# Fitting an antibody to ribosomal protein bS16

An arginine projects from a strand of bS16, a small ribosomal subunit protein from Pseudothermotoga lettingae. In the starting antibody Fv, the heavy and light chains each met it with an acidic side chain. The structures and binding effects described here were computed, not measured, and could be mistaken.

Target: MVRIRLTRMGKRHMPFYRIVVVDSRKRRDGAYIESLGYYNPLRKPAEIKVNVERAVEWILKGAQPSETAANILSKAGVLAKVHEMKYGKREKSDEGVS

Starting antibody: VH: QVQLQESGPGLVKPSETLSLTCTVSGFSEHVDEDHWVRQAPGKGLEWLGVIISAEATYYNTPFTSRLTISVDTSKNQFSLKLSSVTAADTAVYYCARLGGIDEPHWGQGTLVTVSS VL: EIVLTQSPDFQSVTPKEKVTITCRASQSVRGYLHWYQQKPDQSPKLLIKHASELLSGIPSRFSGSGSGTDFTLTINSLEAEDAATYYCQQDSNLPLTFGQGTKLEIK

This is the structural model for those sequences.
Amino acid sequence: MVRIRLTRMGKRHMPFYRIVVVDSRKRRDGAYIESLGYYNPLRKPAEIKVNVERAVEWILKGAQPSETAANILSKAGVLAKVHEMKYGKREKSDEGVS
Amino acid sequence: QVQLQESGPGLVKPSETLSLTCTVSGFSEHVDEDHWVRQAPGKGLEWLGVIISAEATYYNTPFTSRLTISVDTSKNQFSLKLSSVTAADTAVYYCARLGGIDEPHWGQGTLVTVSS
Amino acid sequence: EIVLTQSPDFQSVTPKEKVTITCRASQSVRGYLHWYQQKPDQSPKLLIKHASELLSGIPSRFSGSGSGTDFTLTINSLEAEDAATYYCQQDSNLPLTFGQGTKLEIK
């Protein structure tokens, strides 16, 4: 029921998005619980600015990101950090691999 | 505790460039919108623009040709330059950090007078 | 651009009376409407975010309601320190906009 979504804040022809935490169970006038960051798809490469620690906290509490939000959060390192915190560090699992 | 402080000249001559800096102190874990807002004497609040990153700036329509907002992350500062000023640009200028989960943070404001 | 129109522009009010200030948006701002209080020579102070969420430390006599285009700030029992100018502000869309302000005076 708590979700992470993109909400547009740009003009009709100039999309620019907040990444927000919403509670879909409550009366929904678009008001969000918290803004986690911004996504600007018009930049090359696309611009992502995310509060990684807050996003991790919300996901660990059960917030469900949309497909688009999950992709953006993955690029910002959020999903990797969630995995680390759920299952603990696998010491040296990714160090020097390659 | 995040704190914002405006600095810059209080007097600017007509046709010159008004230049202000906002210094941010204190810790914030949030992605912040860094805004400039002004208030002419006895008038209401007027939003000038926002910077979210060095390349993500958005300006209020009347100011798109005259206004530049920039950031210096190494000094934890963001700045305003408003070119070709007239007496109509006389105002108290506020910097504000908005966004995230916390209450907004506003500077105390600085009066800039445009006069010959 | 979303224009916010407040009513009234000015009101002289007896202490302990109820005060109602309205804000109307030229198009929907969803729930992204906020109320600020500004006293002379001070920075704006956020009272209410997202139409109805009272910020910590703000007296419970303040409340807000509305969604979409029509919003109300209410002071249920006016106190002397509530003499100030009140602004609504939207951040549903860029550019951000403020209402023109409502000045409340005592008496």
């Amino acid at each position: 029921m708590v979700r992470i979504r993109l909400t547009r804040m740009g003009k009709r022809h100039m999309p620019f998005y907040r990444i927000v935490v919403v509670d879909s169970r409550k009366r929904r006038d678009g008001a969000y619980i918290e803004s986690l960051g911004y996504y600007n798809p018009l930049r090359k490469p696309a611009e992502i600015k995310v509060n990684v620690e807050r996003a991790v906290e919300w996901i660990l509490k059960g917030a469900q990101p949309s497909e688009t939000a999950a992709n953006i959060l993955s690029k910002a390192g959020v999903l990797a950090k969630v995995h680390e915190m759920k299952y603990g560090k696998r010491e040296k699992s990714d160090e020097g691999v390659s | 505790q995040v704190q914002l402080q405006e600095s810059g000249p209080g007097l600017v001559k007509p046709s010159e460039t008004l230049s202000l800096t906002c210094t941010v102190s204190g810790f914030s874990e949030h992605v912040d919108e860094d805004h400039w807002v002004r208030q002419a004497p006895g008038k209401g609040l007027e939003w000038l623009g926002v910077i979210i990153s060095a390349e993500a700036t958005y300006y209020n329509t009347p100011f798109t040709s005259r206004l530049t907002i920039s950031v210096d992350t190494s000094k934890n500062q963001f700045s305003l330059k408003l070119s070709s000023v007239t007496a109509a640009d006389t105002a108290v200028y506020y910097c504000a950090r908005l966004g995230g989960i916390d209450e907004p943070h506003w500077g105390q404001g600085t009066l800039v007078t445009v006069s010959s | 651009e979303i224009v916010l129109t407040q009513s009234p522009d000015f009101q002289s009010v007896t202490p302990k009376e109820k005060v109602t200030i309205t804000c109307r948006a030229s198009q929907s701002v969803r729930g992204y409407l906020h109320w600020y209080q500004q006293k002379p020579d001070q920075s704006p102070k956020l009272l209410i975010k997202h139409a109805s969420e009272l910020l910590s430390g703000i007296p419970s006599r303040f409340s807000g309601s509305g969604s979409g285009t029509d919003f109300t700030l209410t002071i249920n029992s006016l106190e002397a320190e509530d003499a100030a100018t009140y602004y609504c502000q939207q951040d549903s869309n860029l550019p951000l906009t403020f209402g023109q302000g409502t000045k409340l005076e005592i008496k």

H: and L: mark heavy and light chain residues, numbered sequentially along each chain. Unprefixed residues, such as that arginine, R18, belong to the target. Each variant was compared with the parent sequence, meaning the best design up to that point.

Variant 1. With H:D32S/H:D102P in place, predicted binding was slightly stronger than for the parent sequence. Neither position, in CDR-H1 and CDR-H3 respectively, held a steady target contact before or after, and H:E55 lost a backbone hydrogen bond to R43. The contacts did not explain the small gain. Both changes were carried forward.

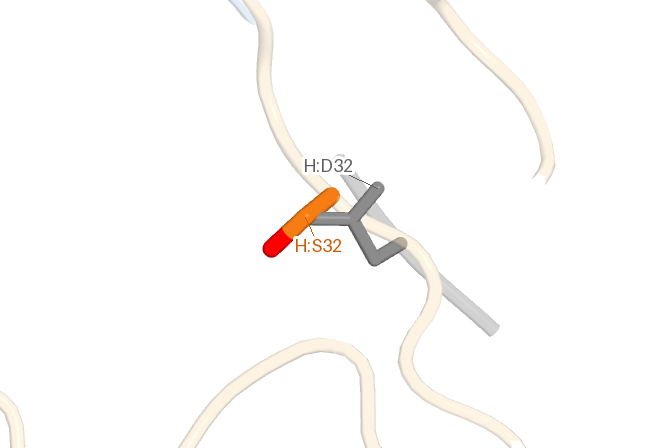
H:D32S, with no target residue near enough to draw; close-ups show old side chains in gray, new ones in orange and target residues in blue. Here and below, any dashes link polar atoms that lie close in one sampled model; a bond that most other predictions lack is treated as absent in the text.

Variant 2. As a result of L:G31R/L:D91Y, predicted affinity was neither gained nor lost. The CDR-L1 arginine hydrogen bonded to the backbone of R28 and D29, where glycine had bonded to D29. The CDR-L3 tyrosine gave up the R18 salt bridge but kept the backbone bond and leaned on Y32. Gains and losses may have cancelled in the shifted pose, and the parent sequence stayed.

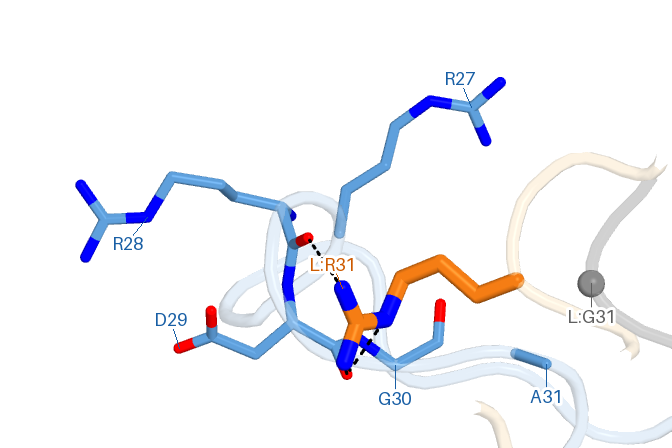
L:G31R beside target residues R27 to A31.

Variant 3. The L:Q27W/L:G31N variant was predicted to be a far worse binder than the parent sequence. Neither L:Q27 nor its replacement engaged the target. The asparagine still bonded to the D29 backbone and now pressed against G30, but the pose shifted and L:Y32 lost its hold on G30 and A31. Disturbing this CDR-L1 fit may have contributed.

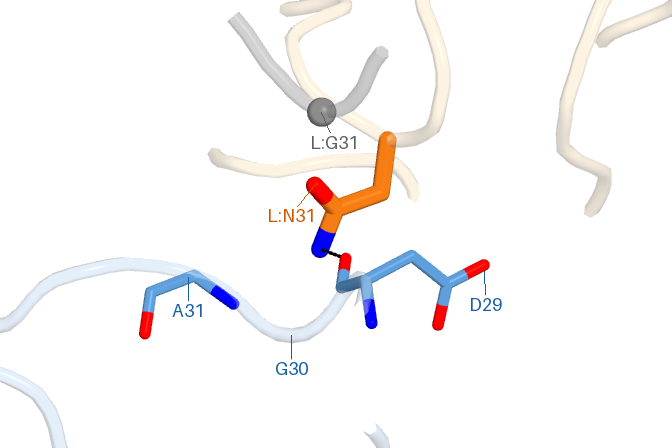
L:G31N beside target D29, G30 and A31.

Variant 4. Let's talk about H:E29H/L:Y32H. It hurt predicted binding. The heavy chain histidine made a backbone hydrogen bond to N51, which glutamate had only grazed. The light chain histidine kept tyrosine's bond to the G30 backbone but no longer covered A31. The pose moved, and H:E33 lost Y38. The smaller ring may have fitted this loop less well, though neither change was tested alone.

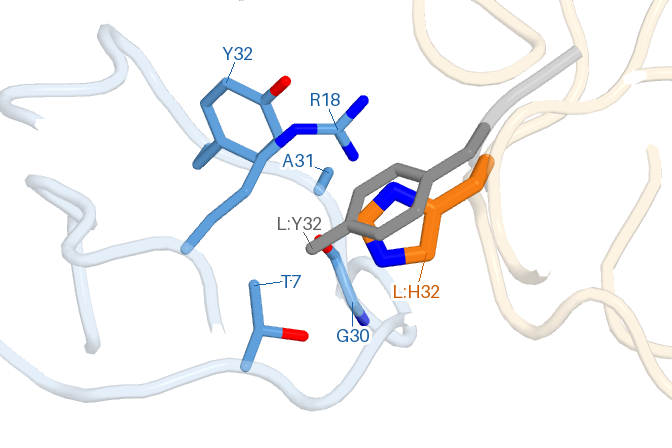
L:Y32H with target T7, R18, G30, A31 and Y32.

Variant 5. Following H:I52F/L:D91V, computed affinity held at about the level of the parent sequence. In CDR-H2, phenylalanine extended isoleucine's contact with Y38 to M9 and F16, a hydrophobic patch suited to an aromatic ring. Valine kept only the backbone bond to R18. The extra packing may have offset the missing salt bridge, and neither change was kept.

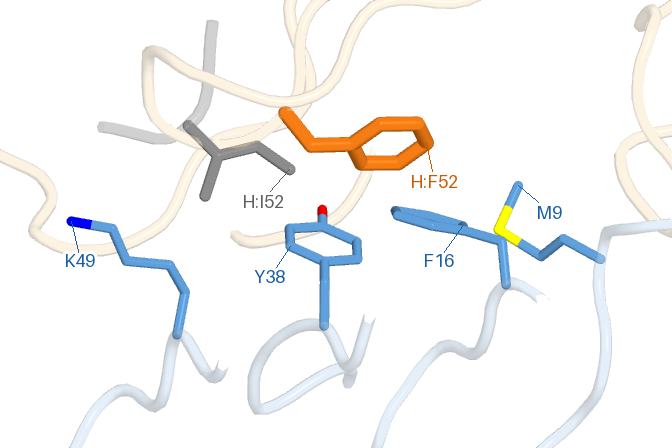
H:I52F among target M9, F16, Y38 and K49.

Variant 6. The binder bearing L:R30D/L:N93G was expected to stick about as well as the parent sequence. Aspartate dropped arginine's hydrogen bond to the R8 backbone and merely brushed D29. Glycine, like the asparagine before it, hardly touched M9. The R8 bond therefore looked dispensable.

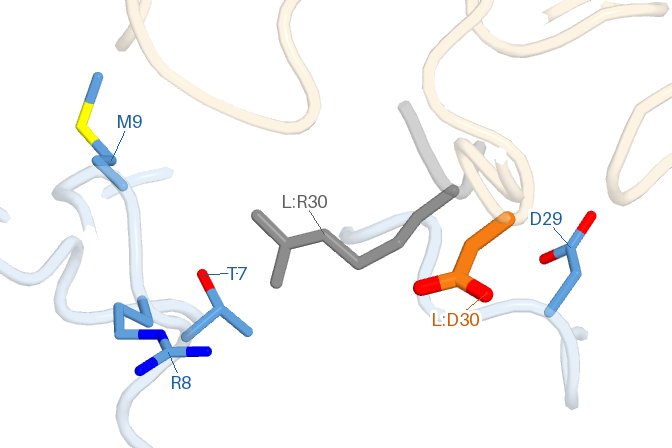
L:R30D near target T7, R8, M9 and D29.

Variant 7. With L:R30K/L:D91N in place, modelled binding was weaker than for the parent sequence. Lysine lost the R8 bond, and asparagine replaced the R18 salt bridge with a neutral hydrogen bond. It would be tempting to blame the lost charge pair, but variants 2 and 5 had tolerated its removal. Perhaps their added packing supplied compensation that was missing here.

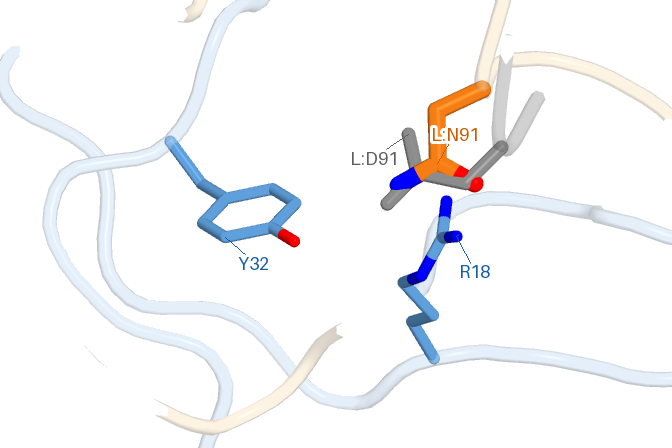
L:D91N beside target R18 and Y32.

Variant 8. As a result of H:Y58E/L:R30D, predicted affinity stayed about level. In CDR-H2, tyrosine's contact with F16 gave way to a glutamate salt bridge with K11, while the light chain again let go of R8. The pose shifted and H:A56 settled against F16. The exchange appeared roughly even, so the parent sequence remained.

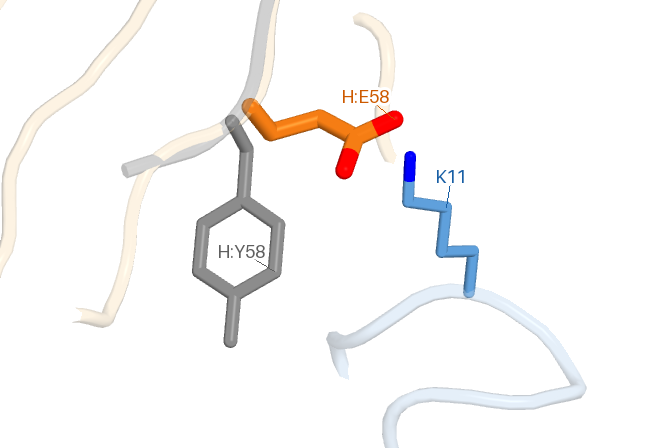
H:Y58E and target K11, with the old binder overlaid on the new pose.

Variant 9. Against bS16, the L:G31K/L:Y32E variant was a far worse predicted binder than the parent sequence. Lysine lost glycine's backbone pairing with D29. Glutamate only skimmed G30, where tyrosine had hydrogen bonded and lain across G30, A31 and Y32. The antibody adopted a different pose, plausibly because CDR-L1 had lost its grip on this loop.

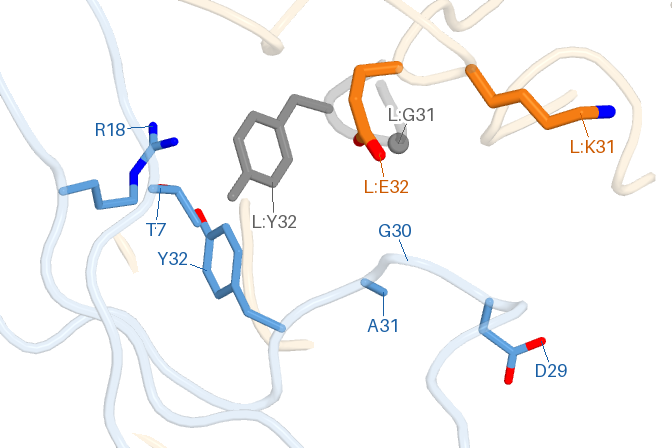
L:G31K/L:Y32E with target T7, R18 and D29 to Y32.

Variant 10. Consider H:H30N/L:Q27G. It left predicted binding essentially unchanged. Asparagine rested against N51, which histidine had scarcely reached, and the light chain position stayed out of contact. Y38 traded its hydrogen bond with H:E33 for one with H:S53, suggesting a rearrangement without net benefit.

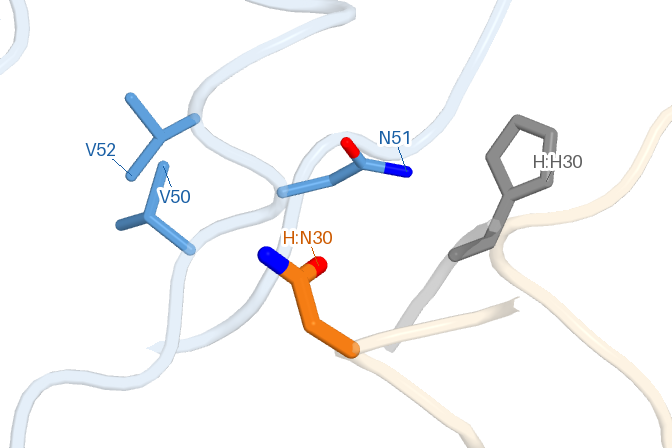
H:H30N near target V50, N51 and V52, with the old binder overlaid on the new pose.

Variant 11. Following H:V31H/L:N93S, computed affinity decreased relative to the parent sequence. Valine in CDR-H1 had sat against K49 and N51, whereas histidine lay against L36, G37 and Y38. Serine remained marginal near M9. Meanwhile H:E33 lost Y38, and L:L94 lost its packing with M9. The larger, more polar histidine may have suited these strands less well, although its effect was not isolated.

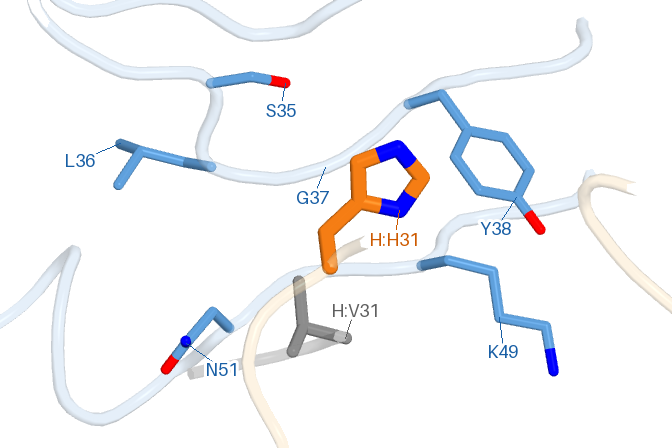
H:V31H with target S35 to Y38, K49 and N51.

Variant 12. The binder bearing H:V31S/H:I52E was predicted to stick far worse than the parent sequence. Valine had contacted K49 and N51, and isoleucine had contacted Y38. The variant could not be placed reliably, so its new contacts were unknown. Making both hydrophobic side chains polar probably removed important packing.

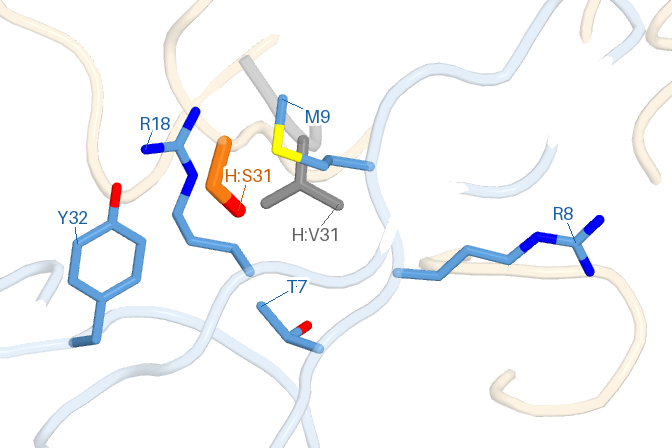
H:V31S with target T7, R8, M9, R18 and Y32, the old binder overlaid on the new pose.

Variant 13. With H:Y58D/H:I101T in place, predicted binding was stronger than for the parent sequence. Aspartate formed a salt bridge with K11 and nestled against K11 and M14, while H:A56 took over tyrosine's contact with F16. The CDR-H3 position had no stable contact either way. Charge pairing alone could not explain the gain, since glutamate also reached K11 in variant 8. The shorter acid may have fitted better, or the accompanying changes may have mattered. This became the parent sequence.

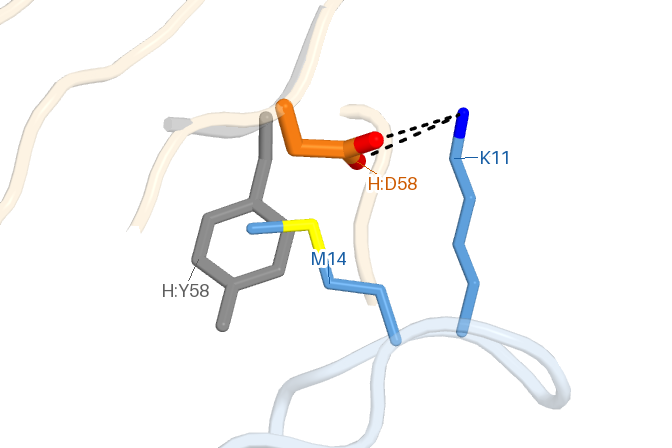
H:Y58D with target K11 and M14, the old binder overlaid on the new pose.

Variant 14. As a result of H:H30S/H:P104Y, predicted affinity rose. Histidine had grazed N51, and serine just as lightly touched K49, V50 and N51. Tyrosine brushed R18, where proline had made no steady contact. Nearby in CDR-H3, H:G100 gained a backbone pairing with S35 and H:P102 settled onto Y32, so the benefit may have come indirectly through loop shape. Both changes were carried forward.

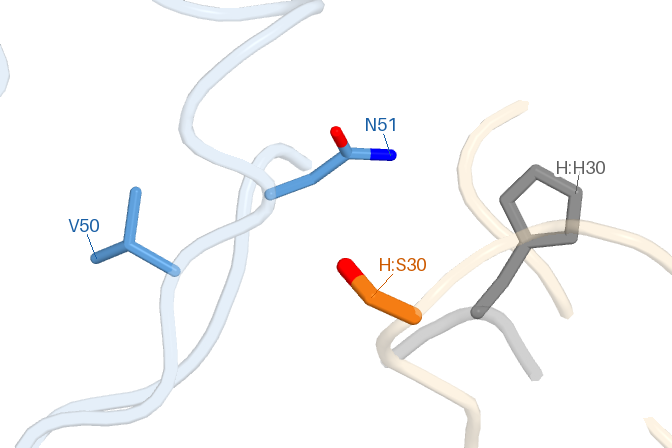
H:H30S beside target V50 and N51.

Variant 15. The H:E55N/H:G100H variant was, by prediction, about as good a binder as the parent sequence. Asparagine gave up glutamate's salt bridge with R43. Histidine preserved the backbone pairing with S35 and added contact with E34. These effects may have been small or offsetting, and neither change was kept.

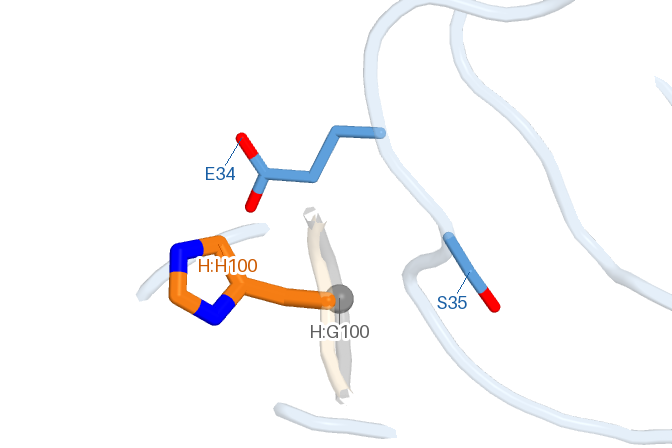
H:G100H beside target E34 and S35.

Variant 16. Let's turn to L:D91Q/L:L94V. It hurt predicted binding badly. Aspartate had held R18, and leucine had met M9 through both backbone and side chain. In the shifted pose, glutamine instead bonded to the backbone of G30, A31 and Y32, and valine paired with D29. These new bonds apparently could not make up for CDR-L3 leaving its original partners.

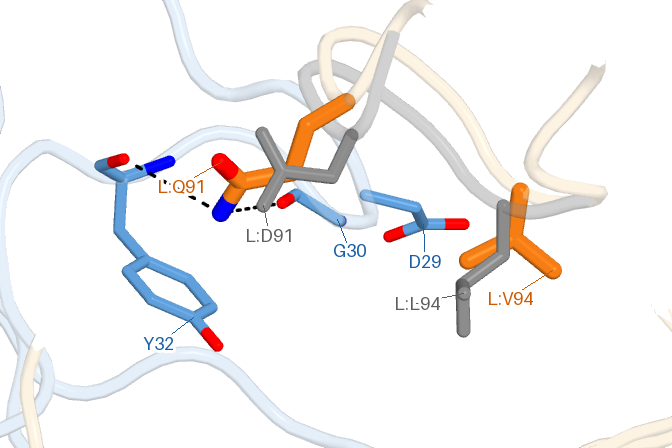
L:D91Q/L:L94V with target D29, G30 and Y32, the old binder overlaid on the new pose.

The best design overall was variant 14, carrying H:H30S/H:D32S/H:Y58D/H:I101T/H:D102P/H:P104Y and the original light chain. It was predicted to bind far better than the start, with a confidently modelled interface.

Final antibody: VH: QVQLQESGPGLVKPSETLSLTCTVSGFSESVSEDHWVRQAPGKGLEWLGVIISAEATDYNTPFTSRLTISVDTSKNQFSLKLSSVTAADTAVYYCARLGGTPEYHWGQGTLVTVSS VL: EIVLTQSPDFQSVTPKEKVTITCRASQSVRGYLHWYQQKPDQSPKLLIKHASELLSGIPSRFSGSGSGTDFTLTINSLEAEDAATYYCQQDSNLPLTFGQGTKLEIK

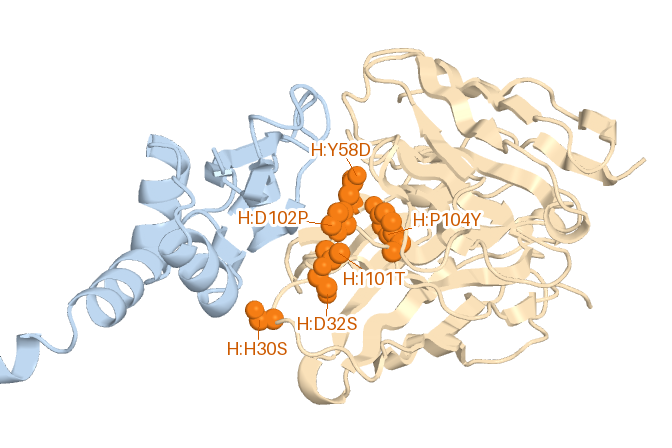
The final complex, with the target pale blue, the binder pale orange and side chains that differ from the start as orange spheres.

So what does bS16 want from a binder? The predictions favored acids facing its basic residues: H:E33 and L:D91 at R18, H:D58 at K11, and L:E53 at R27. The salt bridge from H:E55 to R43 looked more negotiable. They also favored hydrophobic packing, with a compact H:V31 against Y38 and K49 to N51, isoleucine or phenylalanine at H:52 against F16 and Y38, and L:L94 on M9.

Along the target loop from D29 to Y32, the preferred arrangement kept L:G31 for backbone pairing and the rings of L:Y32 and L:H50 for packing. The favored CDR-H3, containing H:P102 and H:Y104, met the S35 backbone and Y32.

Because changes came in pairs, the warnings apply to combinations. The predictions argued against making H:V31 and H:I52 polar together, against CDR-L1 changes that pulled L:Y32 off both G30 and A31, and against surrendering the L:D91 salt bridge along with the neighboring hold on R8 or M9.